The target is a nucleotidyltransferase substrate binding protein of the HI0074 family, from Pseudomonadota.

Target sequence: MSKINLKLEKFHKTFMTLEDIYLKPTTEDRAYIDATIQRFEFTFELAWKFLKEYFSQKGTVLHYPKEVIKEAFVAAIINDESLWIYMLTDRNMTSHTYDKKLADEIYNRIRNYVPELKKLLNIIDLKI

Starting minibinder sequence: MREIIEFLMFIFREMFRALFLRITDDDDDDDDDDDDDDDEALDIFLEATDFFRNFFLRLYRRAQ

The predicted pose of the binder on its target:
Amino acid sequence: MSKINLKLEKFHKTFMTLEDIYLKPTTEDRAYIDATIQRFEFTFELAWKFLKEYFSQKGTVLHYPKEVIKEAFVAAIINDESLWIYMLTDRNMTSHTYDKKLADEIYNRIRNYVPELKKLLNIIDLKI
Amino acid sequence: MREIIEFLMFIFREMFRALFLRITDDDDDDDDDDDDDDDEALDIFLEATDFFRNFFLRLYRRAQ
Repeated sequence: MSKINLKLEKFHKTFMTLEDIYLKPTTEDRAYIDATIQRFEFTFELAWKFLKEYFSQKGTVLHYPKEVIKEAFVAAIINDESLWIYMLTDRNMTSHTYDKKLADEIYNRIRNYVPELKKLLNIIDLKI
Repeated sequence: MREIIEFLMFIFREMFRALFLRITDDDDDDDDDDDDDDDEALDIFLEATDFFRNFFLRLYRRAQ
């Protein structure tokens, strides 16, 4: 199996676990909110690492998530660079989500992130 | 009681983050390693996180 296809499978598999969980009722279930944030963190990490590998195979070696996101926007693989930067910011903040207010804020934004991550999977399926 | 459970959930999340980064932080200078091993490690990792999530969910509900 090719290296980029393996990274795509990891991204897709982990995204499915996020998609399964992010809309379930959570009004008093802090464990549920925590798990949703964790799955978002994992999914985003695999998404940008997949993109990094994709560009590397095309001859463009990138080292940092912001570079990868910008290149993906330039290449029209993603259409909303700002939303991806918001995802990156929230991913960097997940180590601070012992703070319940921050955790709730990130959790509420994930409903906007899941469709954007799905769009990436759909675009990749068409090109690869 | 809830505060203790929430603290433990945070500790385990930090542990799982560190482990996730190690199993997904493959330096791919080489053609990687055994692809099947990497996919299996992720599967096992995801199952472990599900187990602990369900465990903490049950504890959290009972503390209510």

All structures and effects described here are computed predictions, not experimental measurements.

Design 1 makes the change T24V in the binder's first helix, where the threonine rests against target L46. What consequence does this have for binding?

Result: Essentially none is predicted, so the starting design remains the incumbent, the best so far. Valine also rests against target L46, and binder D25 gains a salt bridge to target K49. The two side chains have similar shapes, and the hydroxyl appears dispensable.

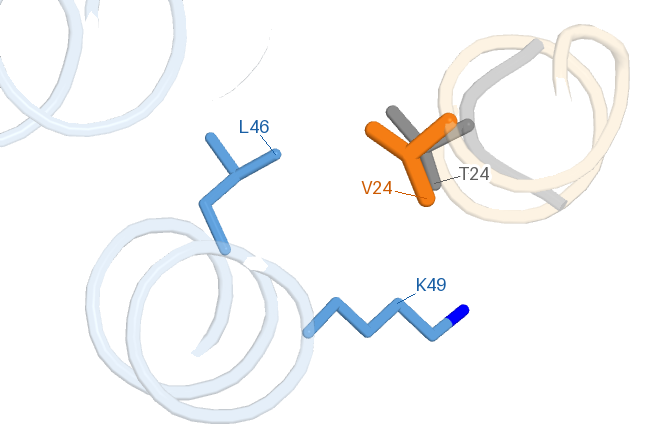
Binder change T24V near target L46 and K49, with the old side chain gray, the new one orange and target residues blue. Here and below, any dashes link polar atoms that lie close in one sampled model; the discussion ignores those that don't recur across predictions.

Design 2 is F20M/D43E. Binder F20 lies against target F42, E45 and L46, while D43, in the second helix, forms a salt bridge with target K13. Is this version a better binder than the incumbent?

Result: No, it is predicted to be poorer, and it cannot be placed reliably on the target. Losing the ring or lengthening the acid could each spoil the fit, but their effects cannot be separated here.

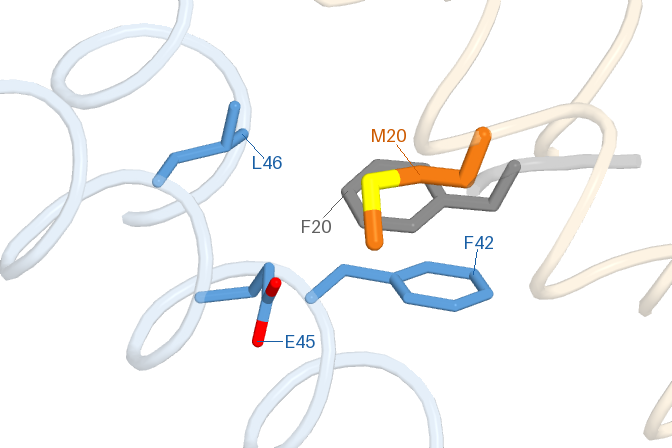
F20M beside target F42, E45 and L46.

Design 3 is R2Y/F56A, changing one residue in each binder helix, neither in steady contact with the target. Does this variant bind more tightly than the incumbent?

Result: No, less tightly in the prediction, and its position on the target is uncertain. The contacts do not explain this, although F56 might help support the binder's own fold.

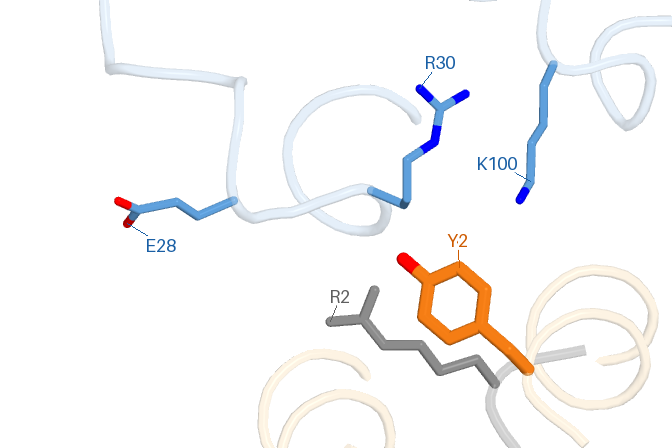
R2Y with target E28, R30 and K100.

Design 4 is R53W/Y60E, both in the second helix. Binder R53 lies against target I21 and A35, and Y60 against target R30. How does the pair affect binding?

Result: Predicted binding becomes much stronger, and this design is the new incumbent. W53 covers target A31, D34 and A35 and hydrogen-bonds to Q38. E60 keeps the contact with target R30 and hydrogen-bonds to the backbone of R30 and A31. Binder R13 and F16 also gain contacts with target Q38, and binder N54 with target Y32.

A broad ring plausibly suits the small alanines, while a carboxylate can accept hydrogen bonds from backbone NH groups. Either change, or both, may supply the gain.

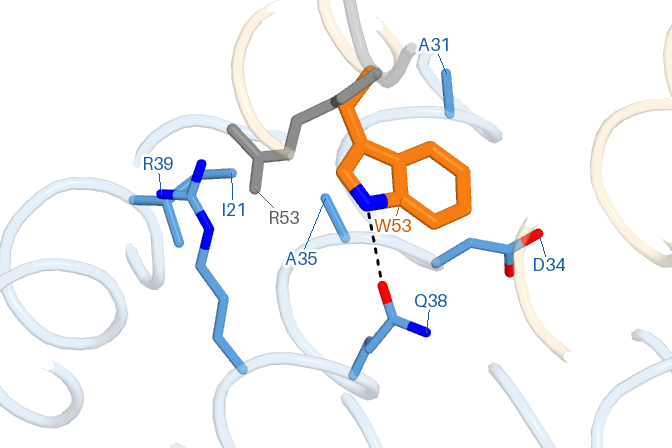
R53W among target I21, A31, D34, A35, Q38 and R39.

Design 5 is F20M/R61K. Binder F20 sits on target F42, E45 and L46, and R61 forms a salt bridge with target D29. Is this the better binder?

Result: No, it is predicted to be far poorer. K61 preserves the salt bridge, but M20 reaches only target F42 and L46, and binder R13 loses its backbone hydrogen bond with target Q38. Both designs containing F20M have fallen behind, suggesting that flexible methionine replaces the flat ring poorly, though it is never tested alone.

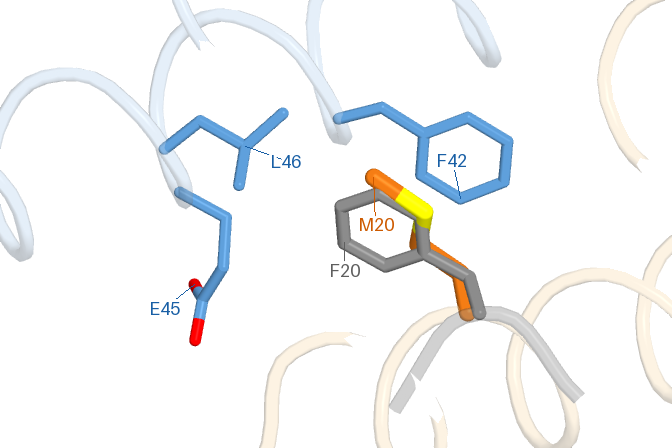
F20M with target F42, E45 and L46.

Design 6 is F10I/D26Y. Binder F10 leans on target Y98, and D26, in the loop, pairs with target K7. Does this variant hold the target more tightly?

Result: No, about as tightly by the prediction, so the incumbent stays. I10 still meets target Y98, while Y26 finds no lasting partner. Binder D25, D27 and D28 form salt bridges with target K49, K10 and K7 respectively, so neighboring acids may cover for the missing one.

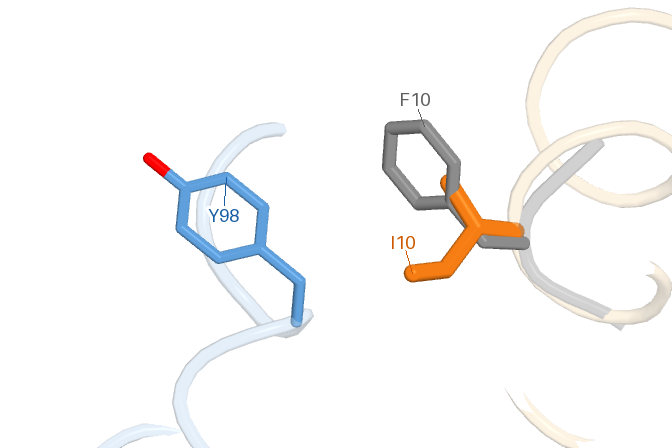
F10I next to target Y98.

Design 7 is R13F/L21A, in the first helix. Binder R13 forms a salt bridge with target D34 and has packing contacts and hydrogen bonds with Q38 and T97; L21 only grazes target E45. What happens to binding?

Result: It is predicted to strengthen, and this design becomes the incumbent. F13 lies against target D34, Q38 and T94, keeping the backbone hydrogen bond with Q38, while A21 makes no steady contact. Packing a ring here may be worth more than burying a charge, but L21A could also contribute.

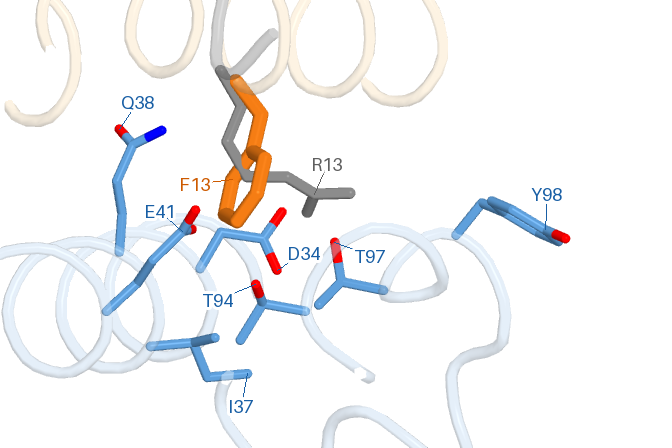
R13F among target D34, I37, Q38, E41, T94, T97 and Y98.

Design 8 is E6A/F20H. Binder E6 pairs with target K100, and F20 covers target F42, E45 and L46. Is this version better than the incumbent?

Result: No, it is predicted to be a far poorer binder, with no dependable docked arrangement. Histidine is smaller and more polar than phenylalanine and probably suits this largely hydrophobic patch badly. Removing the E6 charge could add to the loss.

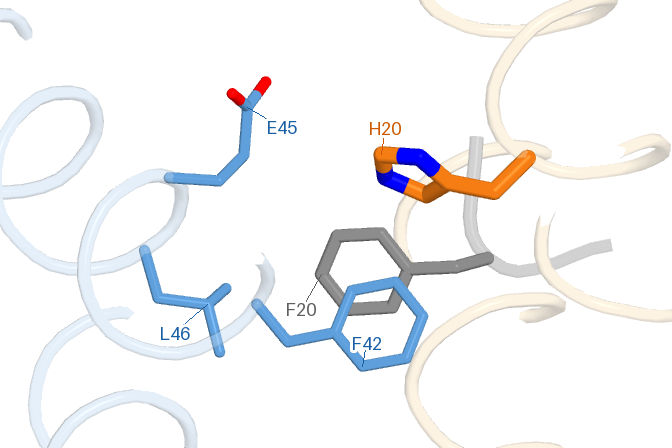
F20H near target F42, E45 and L46.

Design 9 is F10I/E60N. Binder F10 touches target Y98. E60 lies against target R30 and the like-charged D29, and hydrogen-bonds to the backbone of R30 and A31. Does this variant bind more tightly?

Result: No, it is expected to bind less tightly. I10 keeps its contact, but N60 only brushes target D29, R30 and A31, and binder R61 loses its salt bridge to D29. Since F10I was tolerated in design 6, the likelier cause is the shorter, neutral asparagine losing the backbone hydrogen bonds.

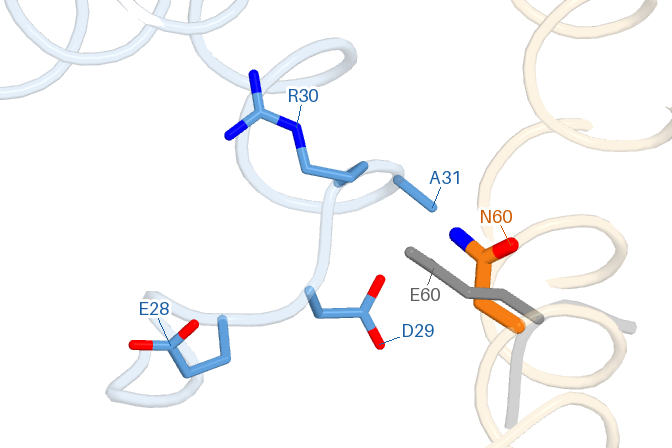
E60N beside target E28, D29, R30 and A31.

Design 10 is R17S. The binder's arginine forms a salt bridge with target E41, hydrogen-bonds to T94 and touches S95. What consequence does the change have for binding?

Result: Predicted binding is about the same, and the incumbent stays. S17 hydrogen-bonds to target Q38 and E41. These bonds may compensate for those lost, so a well-connected arginine need not be essential.

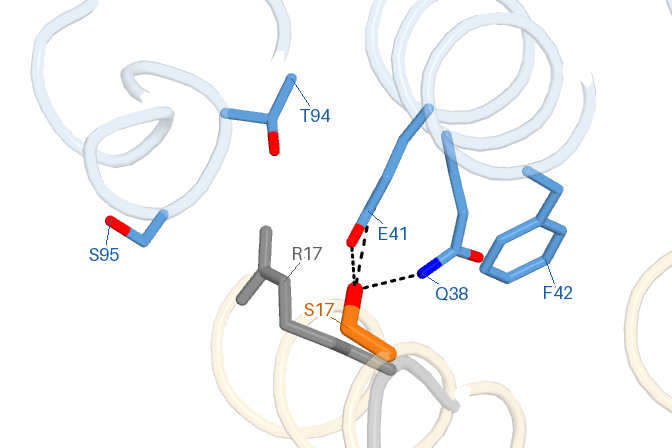
R17S with target Q38, E41, F42, T94 and S95.

Design 11 is R17W/D26F. Binder R17 engages target E41, T94 and S95, while D26 now only skims target K7, K49 and K52. Is this a better binder?

Result: No, the prediction makes it poorer. W17 lies against target E41, F42 and E45 without the arginine's salt bridge or hydrogen bonds, and F26 has no stable contact. An aromatic residue at 26 was tolerated in design 6, so suspicion falls on tryptophan, which covers acidic groups where arginine and serine offer polar partners.

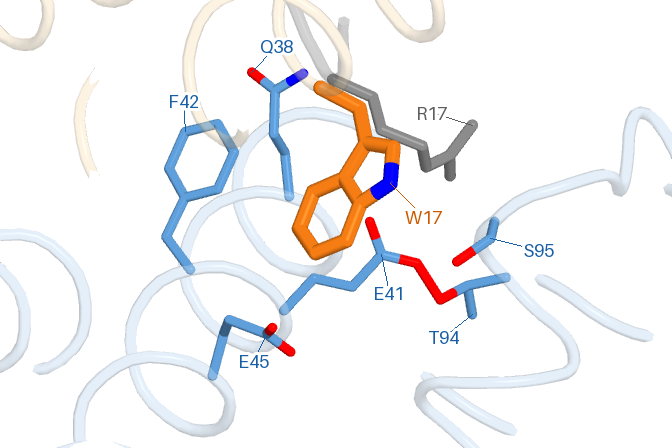
R17W with target Q38, E41, F42, E45, T94 and S95.

Design 12 is F13L/D43K. Binder F13 contacts target D34, Q38 and T94, and D43 is salt-bridged to target K13. Does this variant grip more tightly?

Result: No, its modelled grip is looser. L13 touches only target Q38, K43 has no steady partner, and binder R17 loses a hydrogen bond to target T94. Reduced packing and a positive charge near target K13 are both plausible causes.

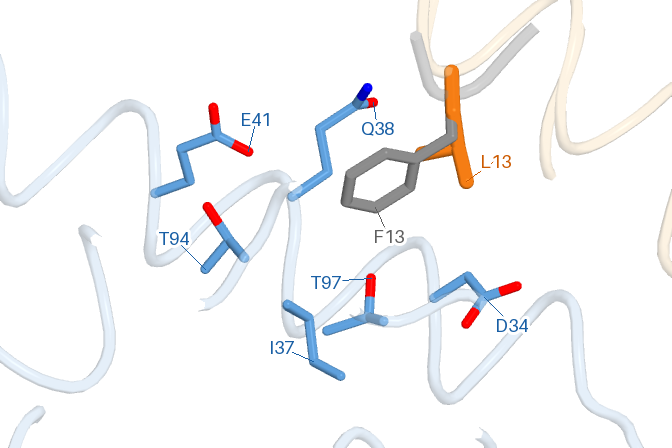
F13L among target D34, I37, Q38, E41, T94 and T97.

Design 13 is W53F. The binder's tryptophan covers target A31, D34 and A35 and hydrogen-bonds to Q38. What does the swap do to binding?

Result: Little changes in the prediction, and W53 is retained. F53 settles against target I21, A31, Y32 and A35. Either ring seems to serve, suggesting that packing matters more here than the tryptophan's hydrogen bond.

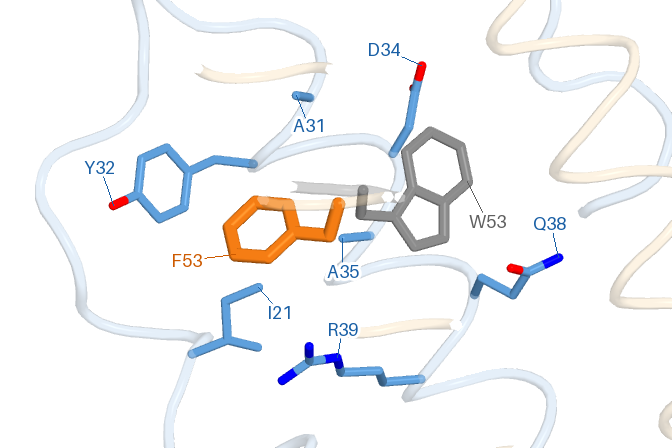
W53F among target I21, A31, Y32, D34, A35, Q38 and R39.

Design 14 is E6Q, at the binder glutamate that pairs with target K100. Is this version the better binder?

Result: No, the two are predicted to be on par, so the incumbent stands. Q6 makes no lasting contact, so the salt bridge apparently adds little. This points toward F20H as the main cause of the loss in design 8, although alanine at position 6 is not tested alone.

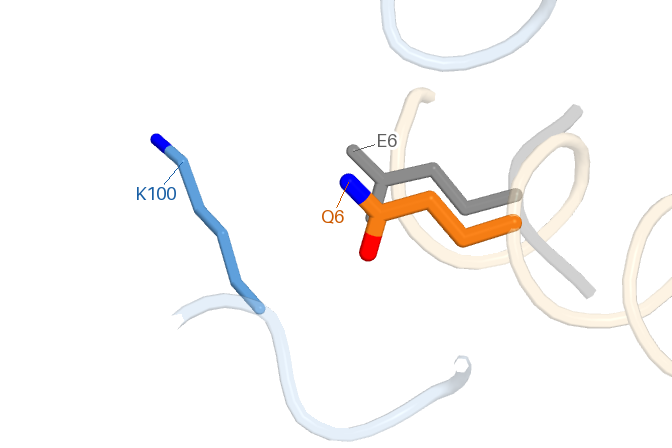
E6Q near target K100.

Design 15 is L57A, in the second helix, where the binder's leucine rests on target D29 and Y32. Does this variant bind more tightly?

Result: Yes, it is predicted to, and it becomes the incumbent. A57 still touches target Y32. Binder N54 regains a hydrogen bond to Y32 that was lost in design 7, and binder E60 now packs against target A31, clear of the like-charged D29. Binder W53 gives up its hydrogen bond to target Q38. The smaller side chain probably lets this end of the helix seat better.

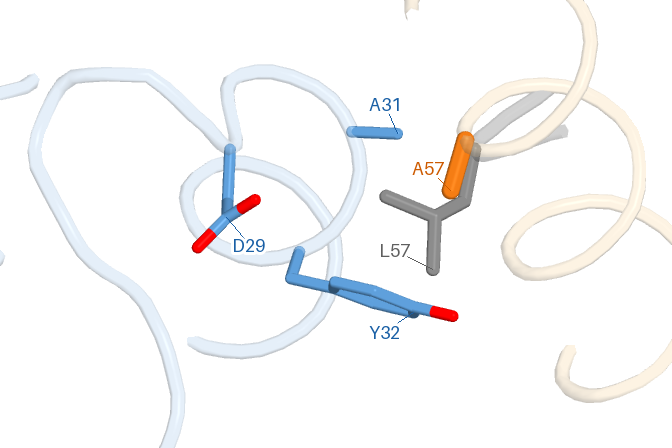
L57A beside target D29, A31 and Y32.

Design 16 is D32E/D39S. Binder D32 has no steady target contact; D39 touches target L6 and pairs with K13, but sits close to the acidic E9. How does binding respond?

Result: It is predicted to stay about level, and neither change is kept. E32 remains unengaged, and S39 hydrogen-bonds to target K13. Giving up an attraction and a repulsion together may roughly balance out.

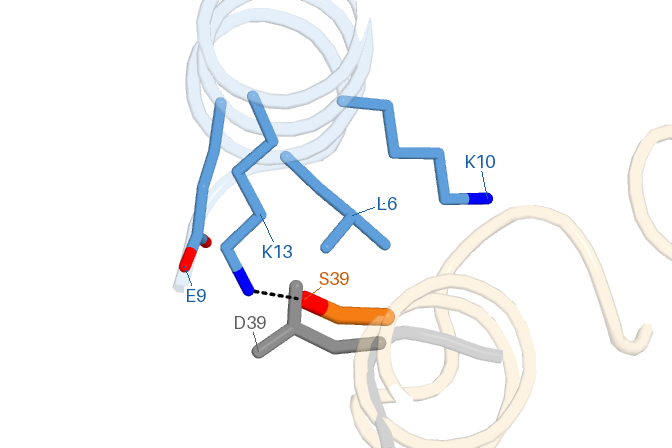
D39S with target L6, E9, K10 and K13.

Design 17 is L42K, at a binder leucine that lies against target K10. Is this version better than the incumbent?

Result: No, it is a far poorer binder in the prediction. K42 still touches target K10, and binder D39 gains a salt bridge to that lysine. However, binder T24, D26 and L46 lose their contacts with target L46, K7 and T17 respectively. Leucine can pack along a lysine's hydrocarbon stem, whereas another lysine probably brings repulsion and unsettles the surrounding interface.

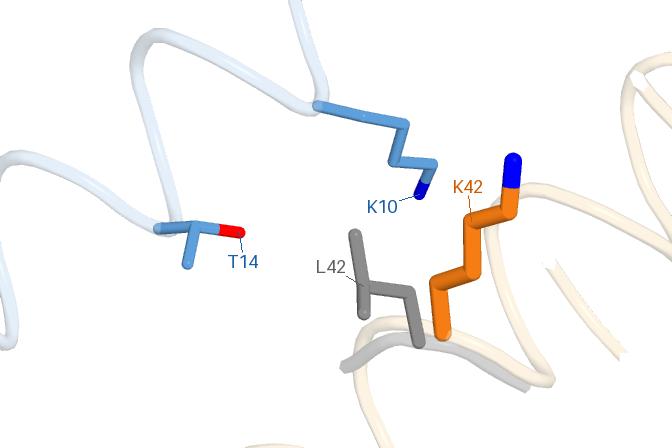
L42K near target K10 and T14.

Design 18 is F10Q/D35S. Binder F10 rests on target Y98, and D35 on target L6. Does this variant bind more tightly?

Result: No, predicted binding is about equal, and the incumbent stays. Q10 makes only glancing contact with target Y98, and S35 has no steady partner. Both original contacts appear to be peripheral.

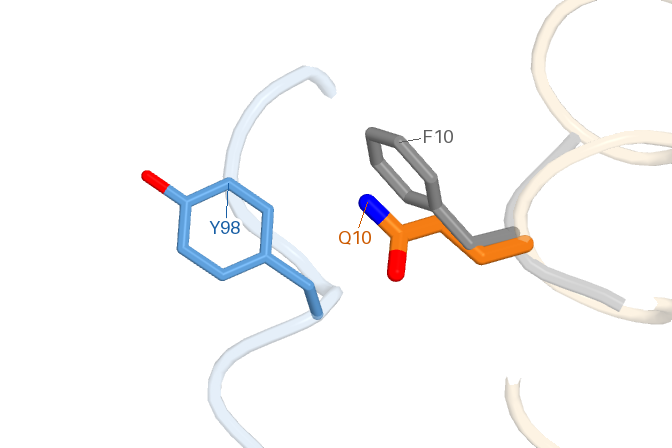
F10Q next to target Y98.

The best design overall is design 15, carrying R13F/L21A/R53W/L57A/Y60E. It has a confidently modelled interface and is predicted to bind far better than the starting design.

Final sequence: MREIIEFLMFIFFEMFRALFARITDDDDDDDDDDDDDDDEALDIFLEATDFFWNFFARLERRAQ

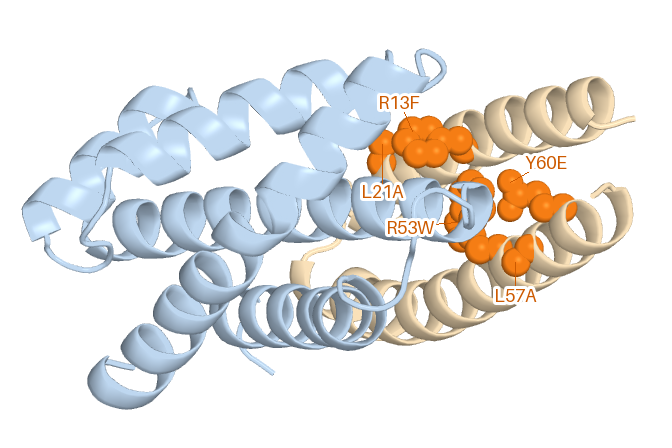
The whole final complex, with the target pale blue, the binder pale orange and side chains that differ from the start shown as orange spheres.

The predictions favor a binder with aromatic rings at three sites: F20 on target F42, E45 and L46; F13 against target D34 and Q38; and tryptophan or phenylalanine at 53 over target A31 and A35. They also favor a small residue at binder 57 beside target Y32, and glutamate at binder 60 to reach the target backbone around R30 and A31. The evidence for F13, F20, E60 and the advantage of a ring over arginine at 53 comes from paired changes, so it is less direct.

Facing target K10 and K13, the favored residues are leucine at binder 42 and, less certainly, aspartate at 43. Binder 17 can be arginine or serine, either offering a polar partner to target E41, while positions 6, 10, 24, 26, 35 and 39 tolerate some variation. The predictions argue against lysine at 42 and leucine at 57 and, more tentatively, against lysine at 43, tryptophan at 17, asparagine at 60 and replacing F20.